# Reading a nanobody interface on a bacterial EthD domain protein

The starting design is a 114-residue nanobody (VHH), set against a largely helical patch of a bacterial EthD domain-containing protein. The structures and outcomes discussed here are all computed, and none has been measured.

Target: MIKRVSFLRRKEGMDREAFLAHWTGPHAAIVRQLPGLRGLRFGRVQSWTPEEAAWDGVGEVWFDSIEAAHEAFATEPYLAMLIADRKLFIGEAQSCFVEEQTVVPPPDGR

Starting binder: QVQLVESGGGLVQAEGSLRLSCLVSGDVDDEYVIGWYRQAPGKQREFVARINQYDYPKYADSVRGRFTISKDNSKKTLYLQMGSLQPEDTAVYYCRLASGGSYWGQGTQVTVSS

Here is the predicted structure of the unmutated complex.
Amino acid sequence: MIKRVSFLRRKEGMDREAFLAHWTGPHAAIVRQLPGLRGLRFGRVQSWTPEEAAWDGVGEVWFDSIEAAHEAFATEPYLAMLIADRKLFIGEAQSCFVEEQTVVPPPDGR
Amino acid sequence: QVQLVESGGGLVQAEGSLRLSCLVSGDVDDEYVIGWYRQAPGKQREFVARINQYDYPKYADSVRGRFTISKDNSKKTLYLQMGSLQPEDTAVYYCRLASGGSYWGQGTQVTVSS
């Protein structure tokens, strides 16, 4: 299982609640269509240090493998749809892929 | 506003090597896939190789092990190192960028003589 983690900052001048609404609504509707998607989670950033470097959100998507993930993000029309939608609300993004190791299981049901 | 310019094509003998280049200019999104396609006379354009912003490559079965895709971000240039060339590799090679749109270069001719 591989996870892509994305840190997102809204466009300059955009209202934060408008950003969060678009991200969890229209943008999520596109992400749900990615082939091979196994999970999708949005984290609304509550605090950041230092404050001036704050991100607005952290997105997480899961795939069976790194190969499956790169294939999904290379698949048309989803690649084109995702890029076009990003231009509507994202000012900056940084992303990476991680292989998770569970040391202490999260609480049941979450 | 994105432009792609291929170079490095030419005539080469079978079993020879060539290196294609694709210079990318313009504003490119952080999310992208860039690669090479080719079209032989009378045939459909076919996928050769691609690479993304993470340098993760994919190859068509027909070129795996003989061709290597790479990029140099500081030079905004995509490369295709072609080795063990065969007459079947003769085609016009096109650079393609997928980044909010689909952008194509004009192509560079590769001719492999037997």
């Amino acid at each position: 299982m591989i996870k892509r983690v994305s840190f997102l900052r809204r466009k300059e001048g955009m209202d934060r609640e408008a950003f969060l609404a678009h991200w969890t609504g229209p943008h999520a509707a596109i992400v749900r269509q990615l082939p091979g998607l196994r999970g999708l989670r949005f984290g609304r950033v509550q605090s950041w240090t230092p404050e001036e470097a704050a991100w607005d959100g952290v997105g997480e998507v899961w795939f069976d493998s790194i190969e499956a993930a790169h294939e999904a993000f290379a698949t048309e029309p989803y690649l084109a749809m995702l890029i076009a939608d990003r231009k509507l609300f994202i000012g900056e993004a940084q992303s990476c892929f991680v292989e998770e190791q569970t040391v202490v299981p999260p609480p049941d049901g979450r | 506003q994105v432009q792609l310019v291929e170079s490095g094509g030419g005539l080469v003998q079978a079993e020879g090597s060539l290196r294609l280049s694709c210079l990318v200019s313009g504003d490119v999104d952080d999310e992208y896939v860039i690669g090479w396609y080719r079209q032989a006379p009378g045939k459909q354009r076919e996928f050769v190789a691609r690479i993304n912003q993470y340098d993760y490559p994919k190859y068509a079965d027909s070129v795996r092990g003989r061709f290597t895709i790479s990029k140099d971000n500081s030079k905004k240039t995509l490369y295709l190192q072609m080795g063990s060339l065969q007459p079947e590799d003769t085609a016009v090679y096109y650079c393609r960028l997928a980044s909010g749109g689909s952008y194509w270069g004009q192509g560079t001719q590769v001719t492999v003589s037997s």

Numbering runs sequentially along each chain, with no antibody scheme. In the binder's CDR1, D29 and E31 lie against target I83 and form salt bridges with target R86 and R4, respectively, while V33 rests on target A74 and L79. In CDR2, R50 and K58 pair with target E71, N52 hydrogen-bonds to target H70, and Y54 and Y56 flank that histidine.

Every swap is in the binder, and each trial is compared with the parent, meaning the best design so far.

## The loops around target H70 and I83

Trial 1 makes N52S, Y54R and Y56T, rendering the binder far less sticky in the prediction. In the parent, these CDR2 residues surround target H70, with Y54 also reaching the target's strand at S95 and F97, and Y56 touching target E67. The variant has no reliable pose. Losing aromatic surface is a plausible cause, but the swaps cannot be judged separately.

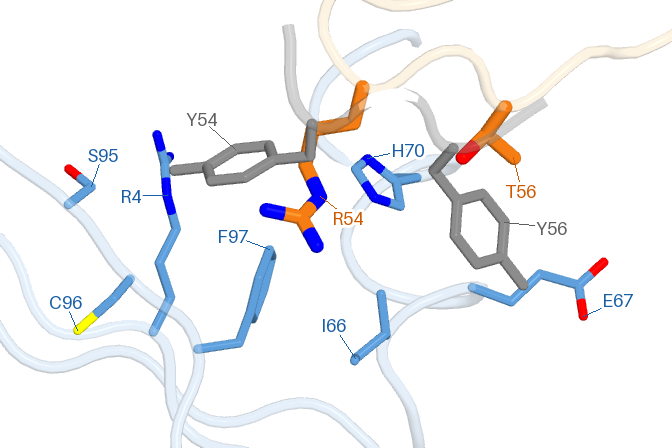
Y54R and Y56T near target E67, H70 and F97, with old side chains gray, new ones orange and target residues blue. Dashes in these pictures mark polar contacts in a single prediction; only those that persist from model to model count as bonds in the text.

With D30G, K58S and G100E in trial 2, the binder is predicted to grip far worse. D30 in CDR1 only grazes target R86 and A93, and G100 in CDR3 grazes target I83. Serine cannot reproduce K58's salt bridge to target E71, which may matter, though without a dependable pose the cause stays open.

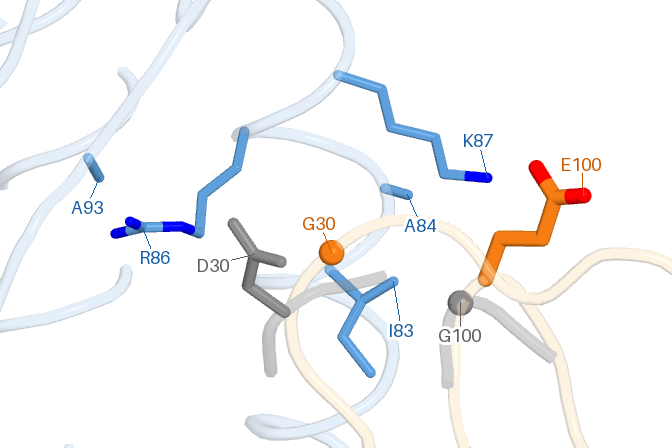
G100E and D30G near target I83, R86, K87 and A93.

Trial 3 is D29I alone, and the predicted hold is much looser. The aspartate lies on target I83 and pairs with target R86, whereas the isoleucine variant finds no convincing placement. A greasy side chain might suit I83, but apparently cannot make up for the missing charge.

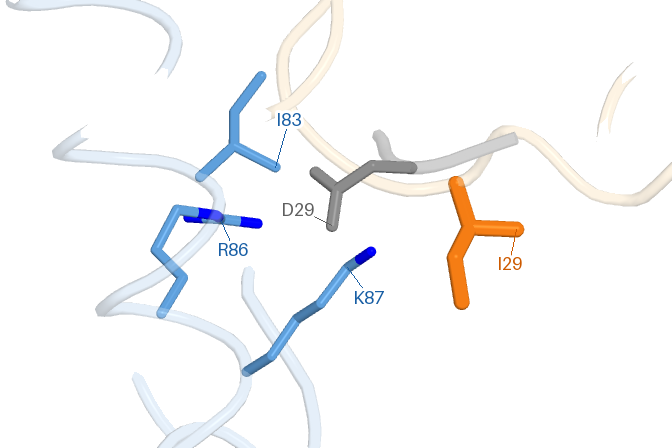
D29I overlaid on the parent's pose, beside target I83, R86 and K87.

In trial 4, G100L leaves the modelled hold far looser than the parent's. The glycine only skims target I83, and with leucine the complex cannot be placed confidently. The contacts do not explain this, though in this sequence the loop may need glycine's flexibility.

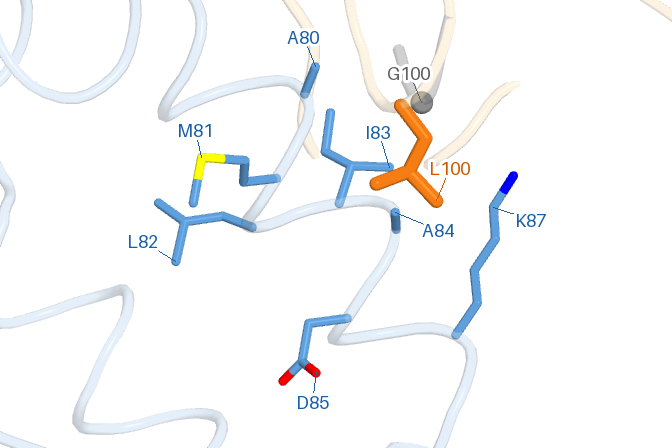
G100L overlaid on the parent's pose, near target A80, I83, A84 and K87.

Where N52D, Q53D and P57I are made in trial 5, predicted affinity drops sharply. Of these CDR2 residues, N52 hydrogen-bonds to target H70, Q53 brushes target R4, and P57 makes no consistent contact. No trustworthy pose remains. Added negative charge near the target's acidic helix could be responsible, as could losing proline's hold on loop shape.

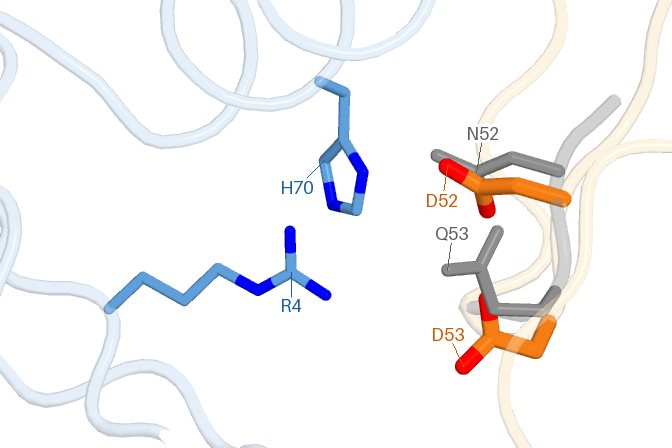
N52D and Q53D near target R4 and H70.

Trial 6, S99G, makes the binder about as sticky as before in the model. Serine and glycine at this CDR3 position both just graze target I83, so the hydroxyl seems to contribute little. The parent is kept.

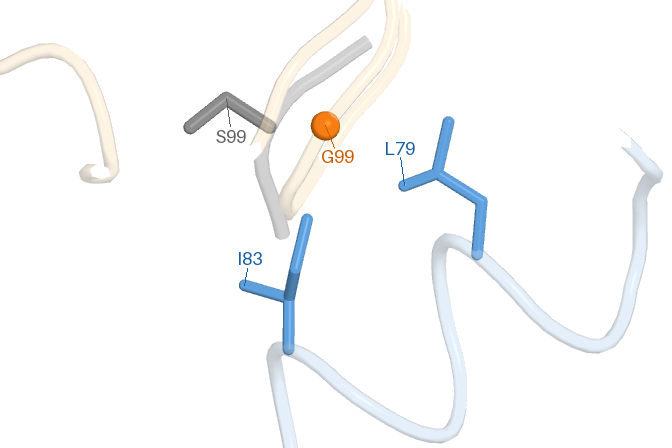
S99G near target L79 and I83.

With Y54D, Y56V and A98N, trial 7 is predicted to grip much worse. The tyrosines around target H70 give way to smaller side chains, while A98 in CDR3 had only light contact with target E76, L79 and I83. The pose becomes uncertain, and lost ring packing is again a reasonable suspect.

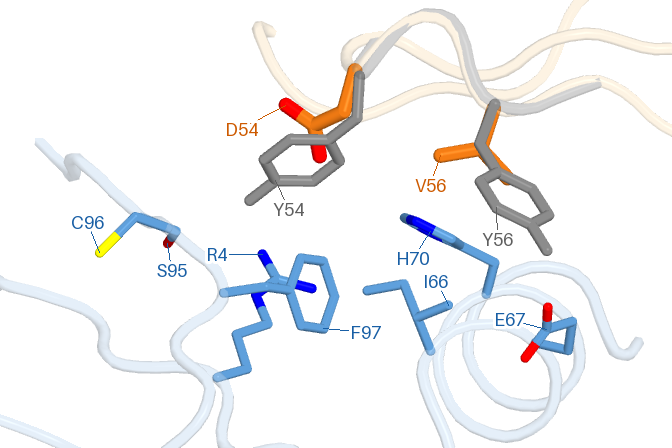
Y54D and Y56V overlaid on the parent's pose, near target E67, H70, S95 and F97.

Trial 8 pairs D30L with Y54D, and the computed hold is far looser. No credible pose emerges. D30 is peripheral, while Y54 covers target H70, S95 and F97, so a short, charged aspartate at 54 is the likelier problem, although it is not tested alone.

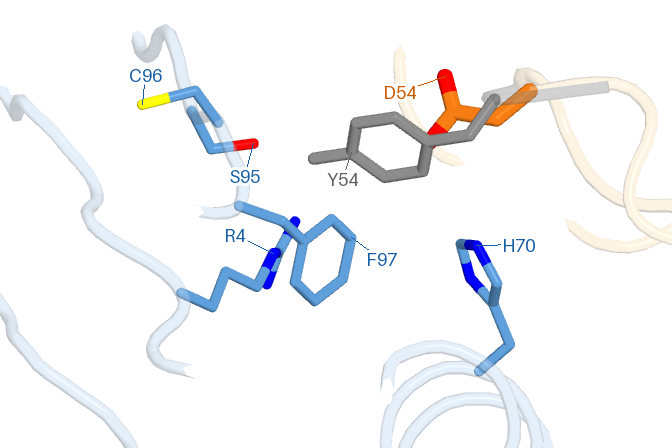
Y54D near target H70, S95 and F97.

## CDR3 and the two sides of the patch

In trial 9, R96Q and A98R leave the predicted hold tighter. R96 had only brushed target E76, and Q96 makes no steady contact. Where A98 was marginal, R98 packs against that loop glutamate, forms a salt bridge with it and hydrogen-bonds to the backbone of target A74. Binder Y54 also gains a hydrogen bond to target R4.

The positive charge seems better placed at 98, though neither swap is isolated. Both go into the new parent.

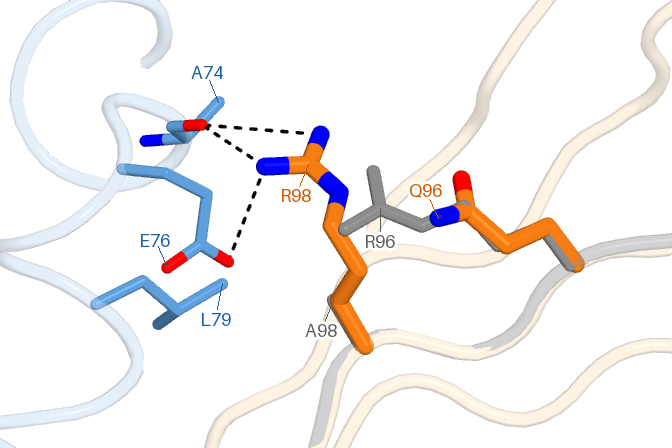
A98R and R96Q near target A74, E76 and L79.

With D29N and S99G in trial 10, expected affinity falls steeply. In this parent, D29 rests on target I83 and pairs with both R86 and K87 on the same helix, while S99 hardly touches I83. The variant has no dependable pose. S99G was neutral earlier, so suspicion falls on asparagine, which keeps aspartate's size but lacks its charge.

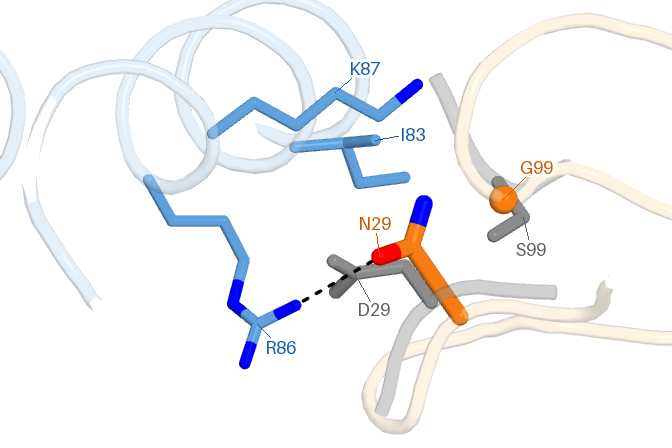
D29N and S99G near target I83, R86 and K87.

Trial 11 combines D29R, Y54R and G100A, making the modelled binder far less sticky. It cannot be placed reliably. D29's partners, target R86 and K87, would be expected to repel an arginine, as would target R4, which Y54 hydrogen-bonds to. G100 only grazes target A80 and I83, and alanine's share in the result is unknown.

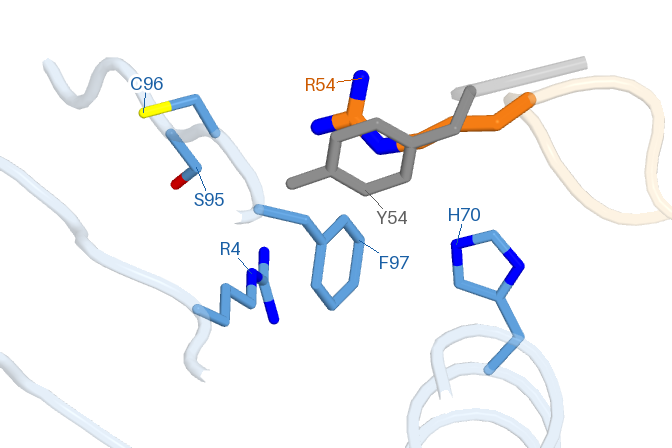
Y54R near target R4, H70 and F97.

## CDR2 and the target's strand

With Y54W in trial 12, the binder is predicted to grip better. Tryptophan gives up the hydrogen bond to target R4, but keeps the packing on target H70, S95 and F97 and extends it to C96. The broader ring appears to be worth more than the hydroxyl. W54 is carried forward.

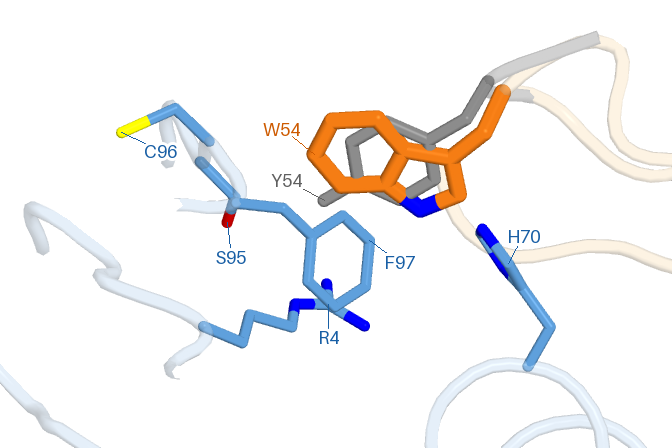
Y54W against target H70, S95, C96 and F97, with R4 nearby.

Trial 13 makes S99G on this parent, and the computed hold is neither tighter nor looser. Position 99 still only skims target I83. Binder D29 trades target R86 for K87, and binder R98 picks up target L79, with no clear net benefit. The swap is not kept.

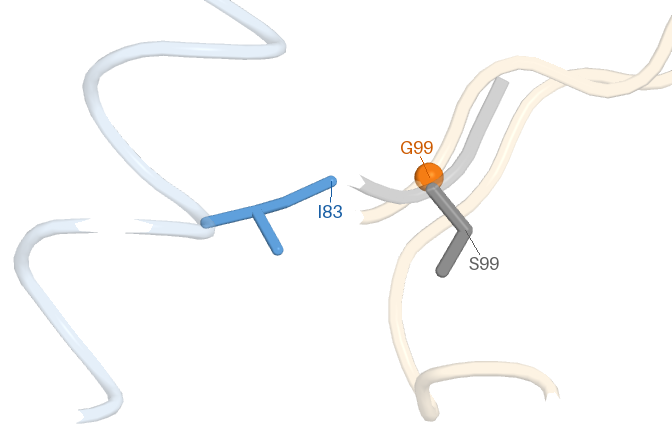
S99G beside target I83.

In trial 14, W54Q leaves the predicted hold looser. Glutamine still reaches target H70 and F97 but loses S95 and C96. This single swap supports the idea that the site rewards a wide, flat side chain.

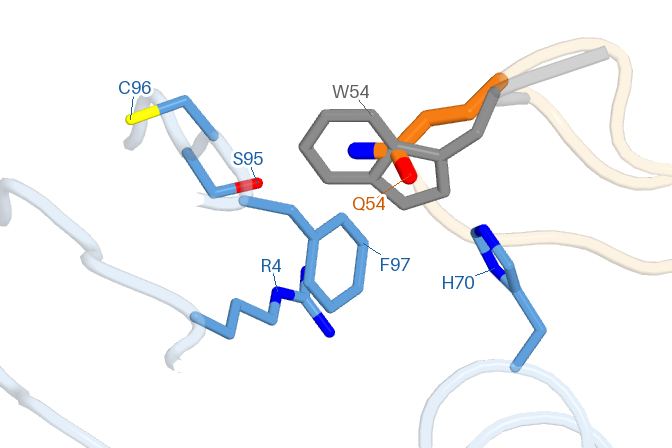
W54Q near target H70, S95, C96 and F97.

## The charged partners of target R4, E71 and E76

Where E31R and R50K are made in trial 15, predicted affinity plunges. E31 pairs with target R4 and packs on target I83 and R86, so reversing its charge probably creates repulsion. Lysine at 50 keeps the charge that faces target E71 but has less reach than arginine. No convincing pose survives to separate these effects.

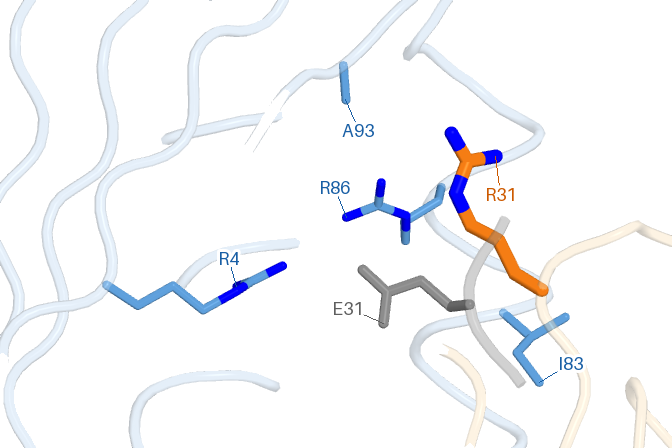
E31R near target R4, I83 and R86.

Trial 16, R50K with N52Q, renders the binder far less sticky in the model, again without a reliable pose. Both swaps are chemically conservative, but they shorten the partner of target E71 and lengthen the partner of target H70. Exact geometry may matter at one or both sites.

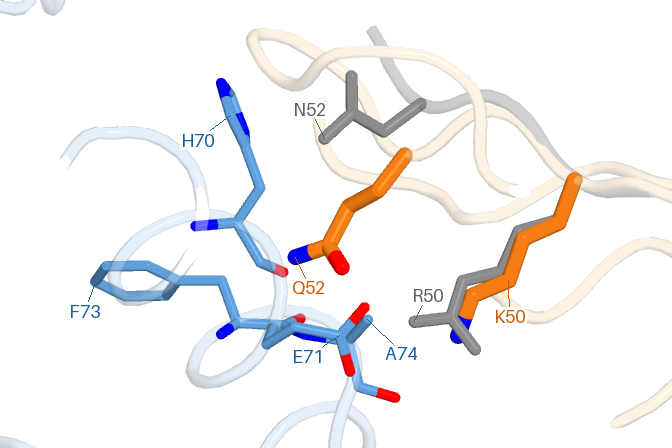
N52Q and R50K overlaid on the parent's pose, near target H70, E71 and A74.

With K58Y and R98K in trial 17, the predicted grip is much worse. Y58 loses the salt bridge to target E71 and finds no steady replacement. K98 still pairs with target E76 and touches L79, but loses arginine's packing on E76 and its hydrogen bond to the A74 backbone. Binder W54 also shifts from target S95 and C96 toward R4. Any of these losses could contribute.

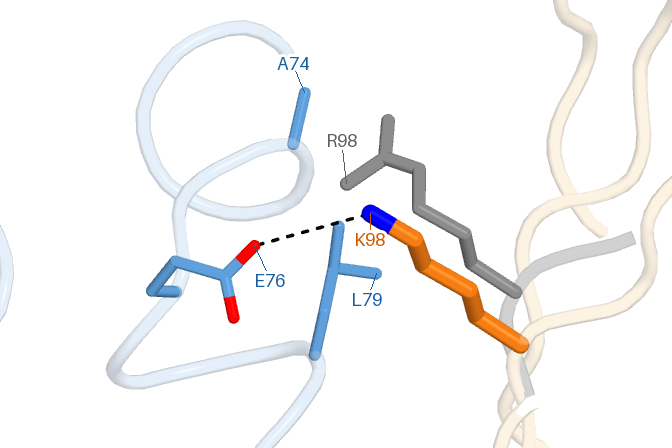
R98K near target A74, E76 and L79.

## The helix from target I83 to K87

Trial 18 brings together I34L, S99G and G100L, and the predicted hold is tighter. Position 34 in CDR1 has no steady target contact before or after, and G99 lightly touches target L79, A80 and I83. L100 packs on target I83, A84 and K87, where glycine only grazed the helix. Binder D29 switches from target R86 to K87, and binder R98 trades packing on target E76 for L79 while keeping its salt bridge.

All three swaps join the parent. Leucine's packing is a tempting explanation, yet G100L alone fared badly in trial 4. Perhaps G99 lets the loop accommodate it, or L34 or the earlier swaps prepare the fit.

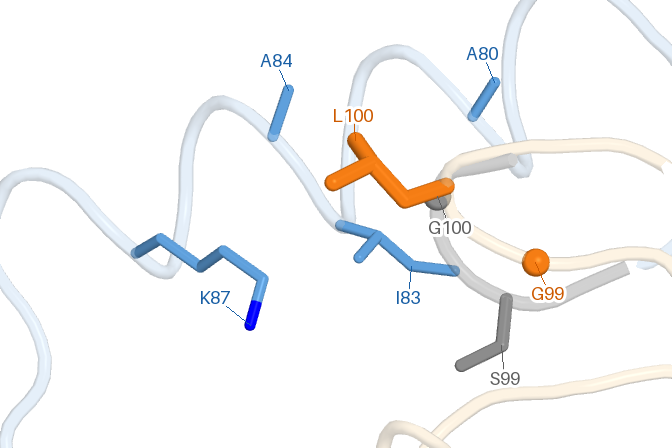
G100L and S99G along target A80, I83, A84 and K87.

In trial 19, D29L leaves the modelled hold far looser. The aspartate packs on target I83 and pairs with target K87, while the leucine variant has no trustworthy pose. As with isoleucine, hydrophobic surface seems a poor substitute for charge here.

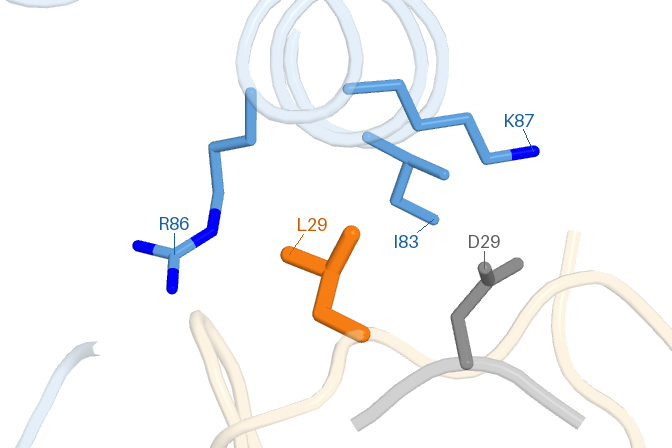
D29L near target I83, R86 and K87.

## The whole interface

The best design comes from trial 18 and carries I34L, Y54W, R96Q, A98R, S99G and G100L. It is predicted to bind far better than the start, with a confidently modelled interface.

Final binder: QVQLVESGGGLVQAEGSLRLSCLVSGDVDDEYVLGWYRQAPGKQREFVARINQWDYPKYADSVRGRFTISKDNSKKTLYLQMGSLQPEDTAVYYCQLRGLGSYWGQGTQVTVSS

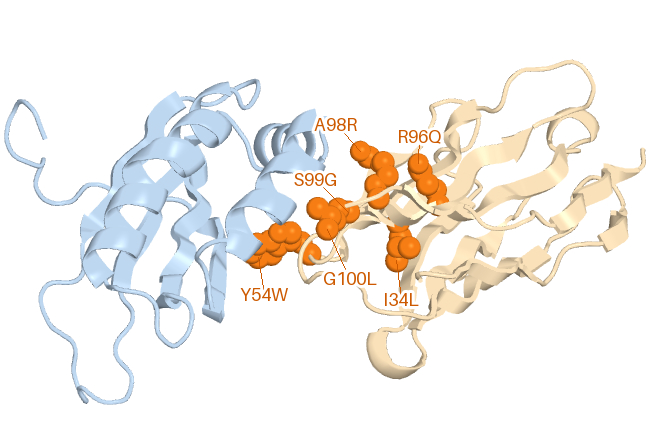
The final complex, with the target pale blue, the binder pale orange and side chains that differ from the start as orange spheres.

The predictions favor broad packing supported by matched charges. Binder position 54 does best with tryptophan spanning target H70 and the S95 to F97 strand. Position 29 favors aspartate facing target R86 or K87, since every replacement tried, hydrophobic, neutral or basic, accompanies a large predicted loss. In CDR3, the favored combination has arginine at 98 reaching target E76 and A74, and leucine at 100 on the I83 helix, though that leucine is favored only alongside G99 and the other retained swaps.

The best model also keeps binder E31 against target R4, R50 and K58 against target E71, and N52 and Y56 around target H70. Evidence for these comes only from grouped swaps, and V33, on target A74 and L79, is untested. The predictions discourage removing or reversing the paired charges, shrinking the aromatic rings, or assuming that lysine can stand in for arginine.